The target was a YceI family protein from Ekhidna sp., possibly a single domain of it, with this sequence: MALYIRVVLLLFITNSAYAQLHFHPERSSMKITGTSSLHDWEMTVNEFNVTGVITHTQVQNLKATIKAKSMESGKSIMDDKAYDAVQADDYPEIIFSAKTLQISGNSIVGKGNLVIGGESRVIDLDAVIVKSGTEMQIQGKVPLKMSDFNITPPTAMFGTLKTGDEVVIHYDIFLTK

The starting design was a minibinder of 63 residues: QNLSEDEQKQKEKYEKIISEGLPKLSEAFKKNKGSGGFSDEEEMSMMELAETMVEYYEKFGNQ

Co-folded model of the target and the binder:
């Protein structure tokens, strides 16, 4: 009797609550920024999705999916160059996945795979939980180099405008548990 | 006009890009004289240069 009660209580104590994340696309945003020989540039990601499972200490099976042709700069020529650069016709989605990320205080940290144009690279994720509770707000940045994904930075204007190799993905994500 | 240090640097970047692009635009017109058309890449570059020239004028023209 007493041993079964202790084992049952131990199972309850060690049983982490799992919650499927509910992503709120209309409240969330994602932007991509970079440089060029003329000015800094920005694209808004208008269509992306986030799925995963959360516990007190971890985010599990995180998947973020970006529709490549939803990236918009306000200039259709720039958008078309970005789509060609990531080979959006052959690889319509940019995908980040992580099996496990650690939650420590207001930080979500770990490694995951980012796939752009069919090239996969392990990247570090270091996100900040800016709001928690029933609803979560999570912000962060992913600095990366186009060349790490075998992407040649686009040029424009007869090759006189050159874009920088470094880009930063900015995210501000709203989720409920 | 009284441009900030950052605005003067931006003006110079526009001027550099336009001054490099205009000869290439001229070469594209000469190459296609009597040939009937520009490539898609040439058309894209021509539109990009034109938009940049309009931006330059709007930011720094008549100031």
């Amino acid at each position: 009797m007493a041993l079964y009660i202790r084992v049952v209580l131990l199972l309850f104590i060690t049983n982490s609550a799992y919650a499927q994340l509910h992503f709120h696309p209309e409240r969330s945003s994602m932007k991509i920024t970079g440089t060029s020989s003329l000015h800094d540039w920005e694209m808004t990601v208008n269509e992306f999705n986030v799925t995963g499972v959360i516990t007190h200490t971890q985010v599990q099976n995180l998947k973020a999916t970006i529709k490549a042709k939803s990236m918009e700069s306000g200039k259709s020529i720039m958008d078309d160059k970005a789509y060609d650069a990531v080979q959006a016709d052959d690889y319509p989605e940019i995908i980040f996945s992580a099996k496990t990320l650690q939650i420590s205080g207001n930080s979500i940290v770990g490694k995951g795979n980012l796939v752009i144009g069919g090239e996969s690279r392990v990247i570090d994720l270091d996100a900040v939980i800016v709001k928690s509770g029933t609803e979560m707000q999570i912000q962060g940045k992913v600095p990366l180099k186009m060349s790490d994904f075998n992407i040649t930075p686009p040029t424009a204007m007869f090759g006189t405008l050159k874009t920088g190799d470094e880009v930063v993905i900015h995210y501000d994500i709203f989720l409920t548990k | 006009q009284n441009l900030s240090e950052d605005e003067q640097k931006q003006k110079e970047k526009y001027e550099k890009i336009i001054s490099e692009g205009l000869p290439k635009l001229s070469e594209a017109f000469k190459k296609n004289k009597g040939s009937g058309g520009f490539s898609d890449e040439e058309e894209m570059s021509m539109m990009e240069l034109a938009e940049t020239m309009v931006e330059y004028y709007e930011k720094f023209g008549n100031q």

The site on the target comprised loop residues S37, L38, H39 and K75, helical residues I77 and K81, and a largely hydrophobic loop stretch containing A156, M157, F158, T160 and L161. The binder met it with two helices. All structures and binding effects described here were computed, and none was measured in an experiment.

The first round swapped three binder residues: S to Y at position 45, E to Q at position 48 and L to H at position 49. Computed binding fell sharply. All three original residues, on helix 2, had touched target M157. Binder S45 and E48 had formed hydrogen bonds to the target backbone at F158 and M157, respectively, and E48 had a salt bridge with target K81. The variant could not be placed reliably, so crowding and the lost charge were only possible causes.

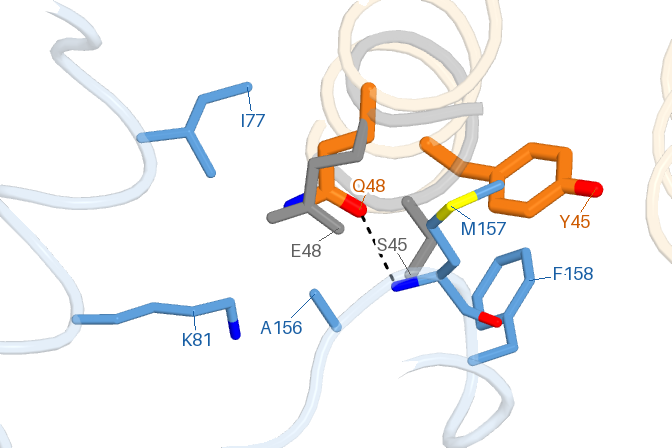
Binder swaps E to Q at position 48 and S to Y at position 45, with old side chains gray, new ones orange and target residues, including K81, M157 and F158, blue. Only one of the repeated predictions is pictured each time, with dashes for its possible hydrogen bonds; the discussion ignores those that don't recur across predictions.

Again from the starting design, round two swapped Y to M at position 14, I to L at position 17 and S to F at position 45. It ranked far worse. Binder Y14 had rested on target L38, and I17 on target M157 and L161. No dependable bound structure emerged, but a phenylalanine ring may have fitted poorly where serine had approached the target backbone.

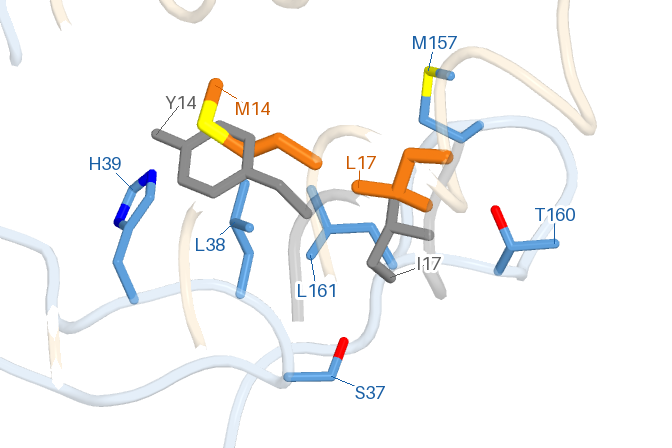
I to L at position 17 and Y to M at position 14, near target L38, M157 and L161.

Round three combined Y to E at position 14, L to F at position 49 and E to D at position 55, and was predicted to weaken binding. Binder F49 still lay against target M157, but E14 only grazed target L38. The shorter D55 lost the salt bridge that E55 had made with target K75. Binder E48, though unchanged, also lost its bridge to target K81, so both packing and charge pairing may have contributed.

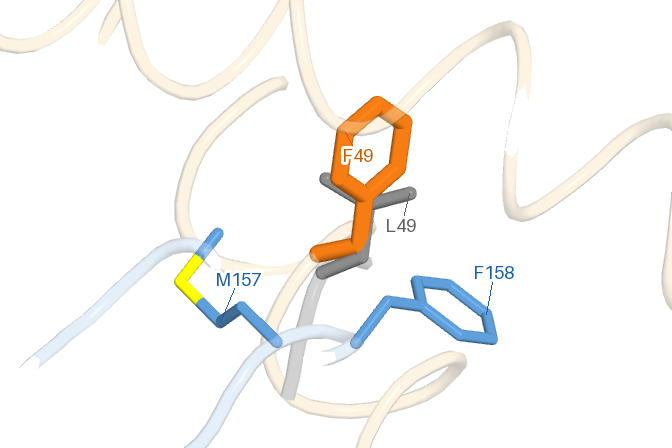
L to F at position 49, beside target M157 and F158.

In round four the swaps were K to Q at position 13, Y to F at position 14 and A to P at position 28. Computed binding dropped steeply. Binder K13 and Y14 had both leaned on target L38, while A28 hardly reached target F158. Proline tends to disrupt helices and may have distorted helix 1, though there was no trustworthy complex to confirm it.

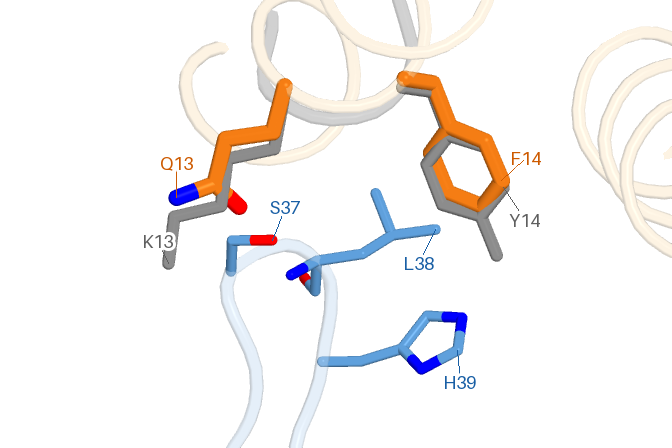
Y to F at position 14 and K to Q at position 13, near target S37, L38 and H39.

Round five swapped I to Y at position 17 and T to V at position 52. The pair ranked better than the start and became the best design so far. Binder Y17 gave up target M157 but kept L161 and added S37, L38 and T160, spanning two target loops. Binder V52, similar in shape to threonine but wholly nonpolar, retained target M157 and added L38. Broader packing plausibly explained the gain, though neither swap was tested alone.

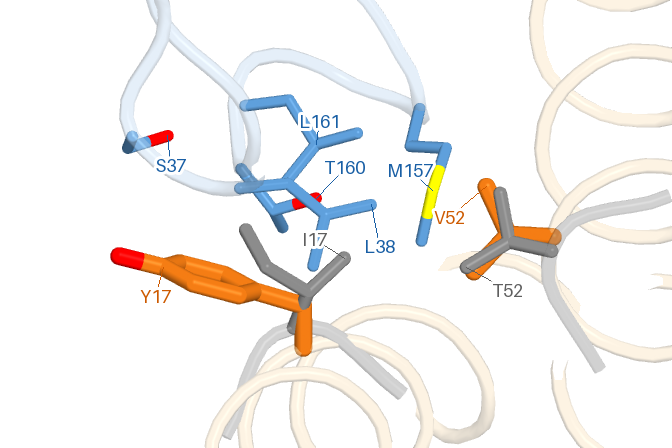
I to Y at position 17 and T to V at position 52, among target S37, L38, M157, T160 and L161.

On that new background, round six made one swap, E to V at position 48, and computed binding went far down. The glutamate had lain against target I77, A156 and M157, paired with K81 and hydrogen-bonded to the M157 backbone. The variant had no reliable placement. Valine is short, uncharged and unable to form side-chain hydrogen bonds, which suggested that hydrophobic contact alone could not replace glutamate's reach and polarity.

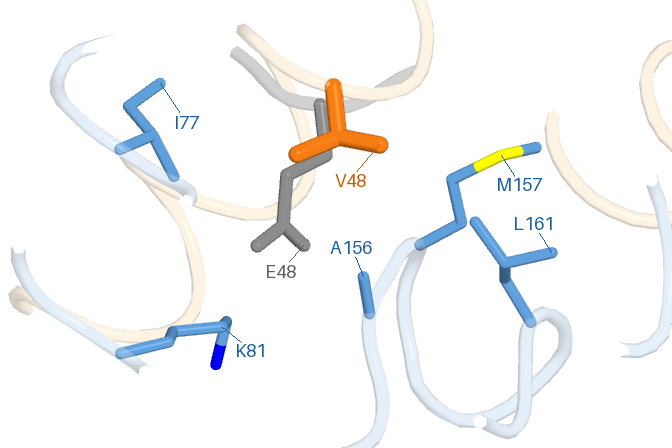
E to V at position 48, with target I77, K81, A156 and M157.

Round seven tried E to G at position 20, M to Y at position 44 and E to Y at position 48. The result ranked far below the best design so far. Binder E20 had only brushed target T160, whereas M44 had sat against target I77 and K81. The new binding mode was uncertain, but removing E48 had already proved costly on its own and was a likely factor.

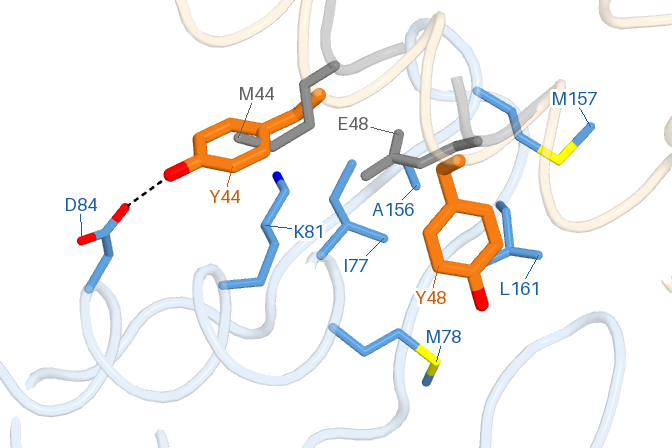
E to Y at position 48 and M to Y at position 44, near target I77, K81 and M157.

Swapping K to H at position 13, Y to L at position 17 and L to Y at position 49 in round eight lowered computed binding. Binder H13 gained a hydrogen bond to the backbone of target L38, while binder Q10 lost its own. Binder L17 reached target M157 but no longer S37, and binder Y49 stayed on M157. With gains and losses mixed, the contacts gave no clear explanation.

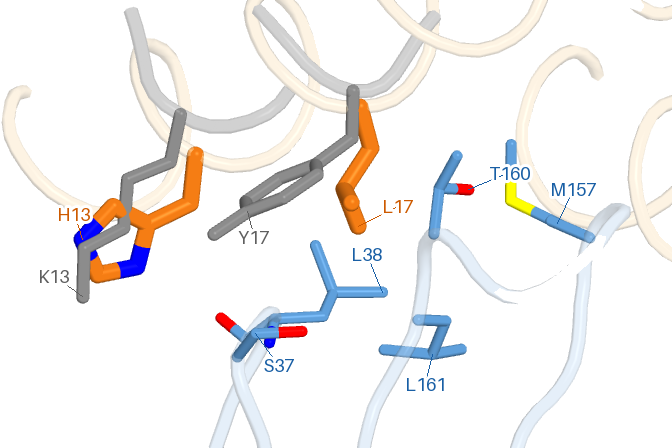
Y to L at position 17 and K to H at position 13, with target S37, L38 and M157.

Round nine changed only G to A at position 21. It was predicted to strengthen binding and was carried forward. Glycine had scarcely touched target F158 and T160, whereas alanine settled against target M157. The added methyl group may have filled a small gap, and alanine's greater preference for helices may also have steadied helix 1.

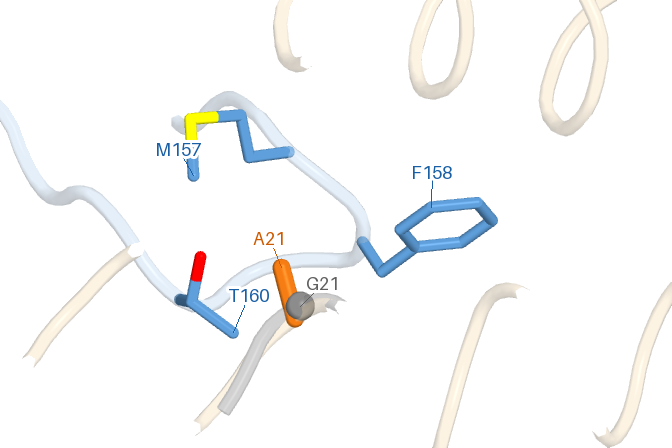
G to A at position 21, beside target M157, F158 and T160.

Round ten brought I to F at position 18, K to D at position 24 and V to F at position 52, and ranked worse. Binder F18 remained at the fringe of target M157. The short D24 kept target F158 but lost T160, which lysine's long chain had reached. Binder F52 added target L161, and new hydrogen bonds to the target backbone appeared elsewhere. Extra contacts thus did not guarantee a better rank, and the cause remained unclear.

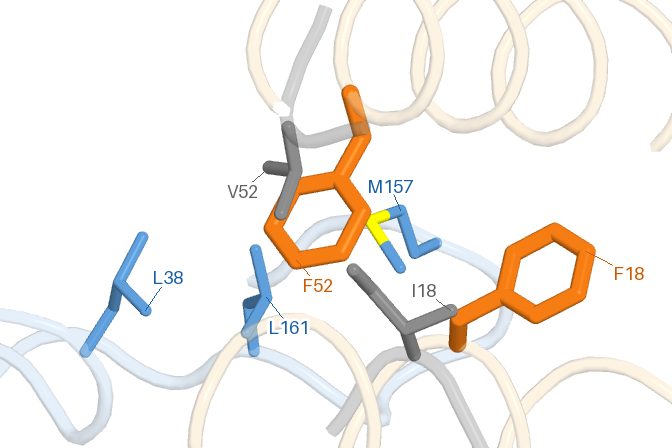
V to F at position 52 and I to F at position 18, near target L38, M157 and L161.

Round eleven swapped Q to M at position 10, G to A at position 36 and M to I at position 44. Computed binding went up, and all three swaps entered the best design so far. Binder position 10 traded a hydrogen bond to the target L38 backbone for packing on target H39, whose ring can suit a flexible methionine. Binder K13 and Y17 gained packing on target L38, although A21 eased away from target M157. The binder's loop residue A36 had no lasting target contact, and position 44 stayed marginal. The changes around target L38 and H39 offered a plausible explanation, but no swap was isolated.

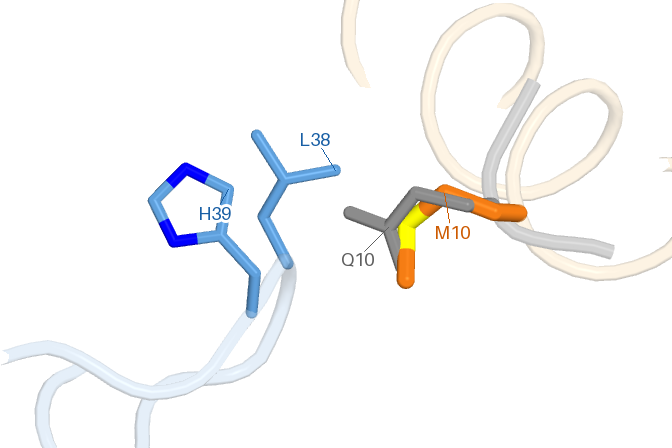
Q to M at position 10, beside target L38 and H39.

Next came Y to E at position 17, S to K at position 45 and L to H at position 49, a round predicted to weaken binding greatly. The old residues had covered much of the target's hydrophobic surface at L38, M157, F158 and L161. The variant found no convincing position on the target, perhaps because charged and polar groups are costly to bury against such a patch.

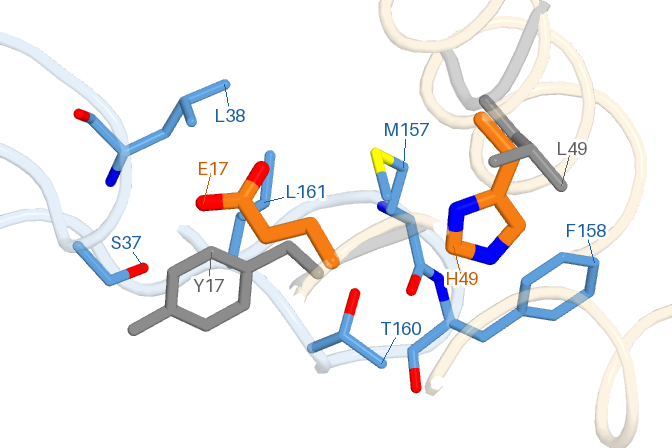
Y to E at position 17 and L to H at position 49, laid onto the earlier design's pose near target L38, M157 and L161.

Round thirteen swapped D to E at position 6, E to K at position 43 and Y to R at position 57. It ranked about the same and was not kept. None of these positions held a steady contact with the target before or after, which probably explained why even a charge reversal was tolerated.

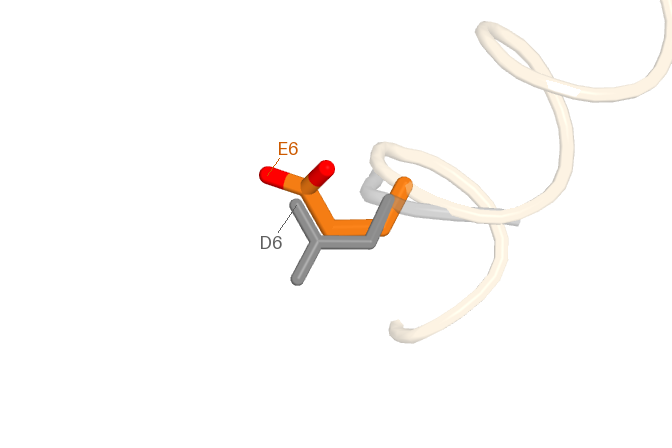
D to E at position 6, with no target residue close enough to draw.

A lone swap of E to D at position 58 in round fourteen left computed binding essentially unchanged. Neither side chain engaged the target consistently, and the charge was preserved. The best design so far kept its glutamate.

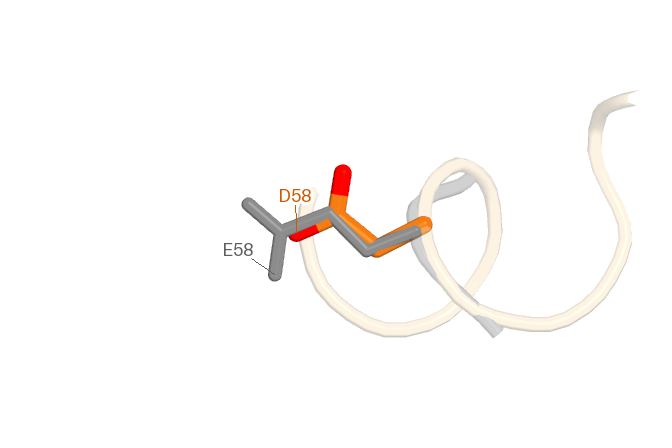
E to D at position 58, with no target residue within drawing range.

Round fifteen paired A to H at position 21 with E to K at position 42, and ranked far worse. Binder A21 had been just within reach of target M157, F158 and T160, and binder E42 had skimmed F158. Histidine may have been too bulky for a space that accepted glycine and alanine, but without a credible complex, this could not be separated from the charge reversal.

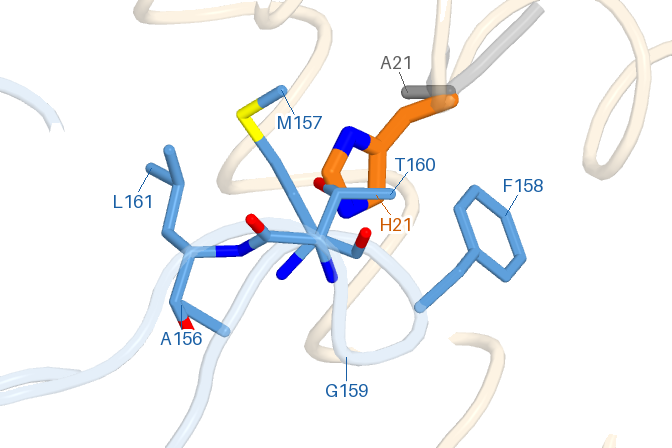
A to H at position 21, laid onto the earlier design's pose beside target M157, F158 and T160.

In round sixteen, E to D at position 58 returned alongside K to L at position 59, and the ranking held about level. Both helix 2 positions lacked stable target contacts in either form, so the leucine apparently had nothing on the target to grip. Neither swap was retained.

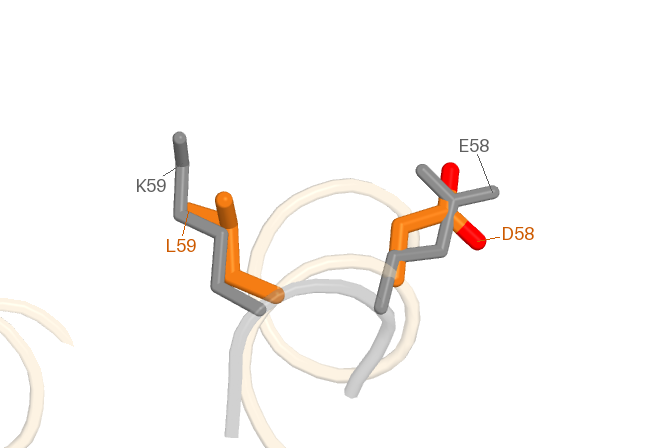
E to D at position 58 and K to L at position 59, with no target residue near enough to show.

Round seventeen swapped S to M at position 45 and E to Y at position 48. Computed binding went down by a wide margin. This removed both binder residues that had hydrogen-bonded to the backbone of target M157 and F158, along with the charge that paired with target K81. No reliable arrangement was predicted, as in every other round that replaced E48.

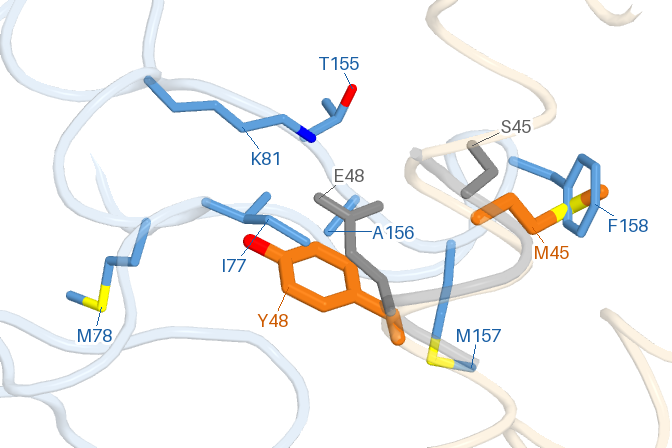
E to Y at position 48 and S to M at position 45, laid onto the earlier design's pose near target K81, M157 and F158.

Round eighteen combined Y to F at position 17, A to P at position 21 and S to A at position 45, and was predicted to weaken binding severely. Binder F17 kept tyrosine's packing partners, and P21 touched target M157. Binder A45, however, lost target M157 and the hydrogen bond to the F158 backbone, and binder L49 also slipped off M157. The missing bond and a proline within helix 1 were both plausible causes.

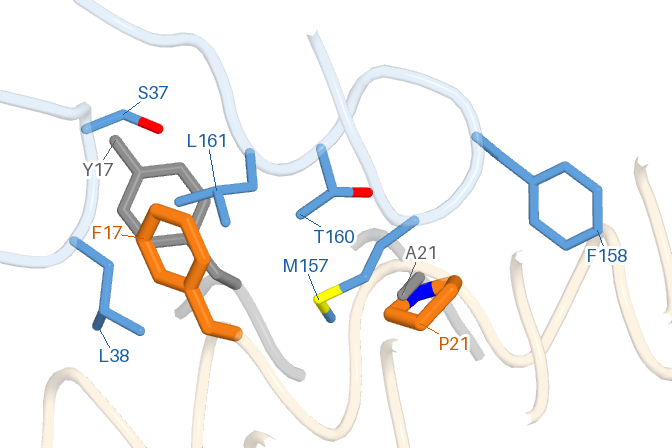
Y to F at position 17 and A to P at position 21, among target L38, M157, F158 and L161.

The overall best was the design from round eleven, which ranked far better than the start and carried M10, Y17, A21, A36, I44 and V52: QNLSEDEQKMKEKYEKYISEALPKLSEAFKKNKGSAGFSDEEEISMMELAEVMVEYYEKFGNQ

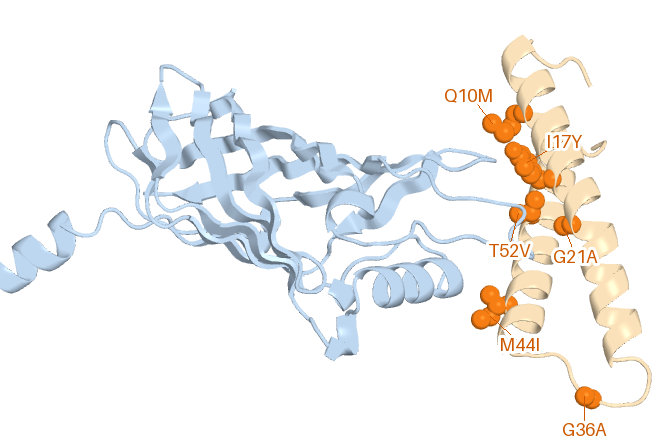
The whole final complex, with the target pale blue, the binder pale orange and the side chains that differ from the start as orange spheres.

In this confidently modelled interface, the predictions favored polar anchors surrounded by hydrophobic packing. On binder helix 2, they favored glutamate at position 48 for target K81 and the M157 backbone, and a small serine at position 45 for the target F158 backbone, although serine was never swapped alone. Around these, nonpolar M47, L49 and V52 covered target I77, M157 and L38, while E55 reached target K75.

On binder helix 1, the predictions favored tyrosine at position 17 to span target L38 and L161, and a compact alanine at position 21. Binder M10, K13 and Y14 held the target loop from S37 to H39, and binder K24 and L25 lay against target F158. The changes to avoid, judged mostly from combined swaps, were replacing E48 or S45, adding bulk at position 21, putting charges against the hydrophobic patch and introducing proline into helix 1. Rounds confined to positions away from the interface made little difference to computed binding.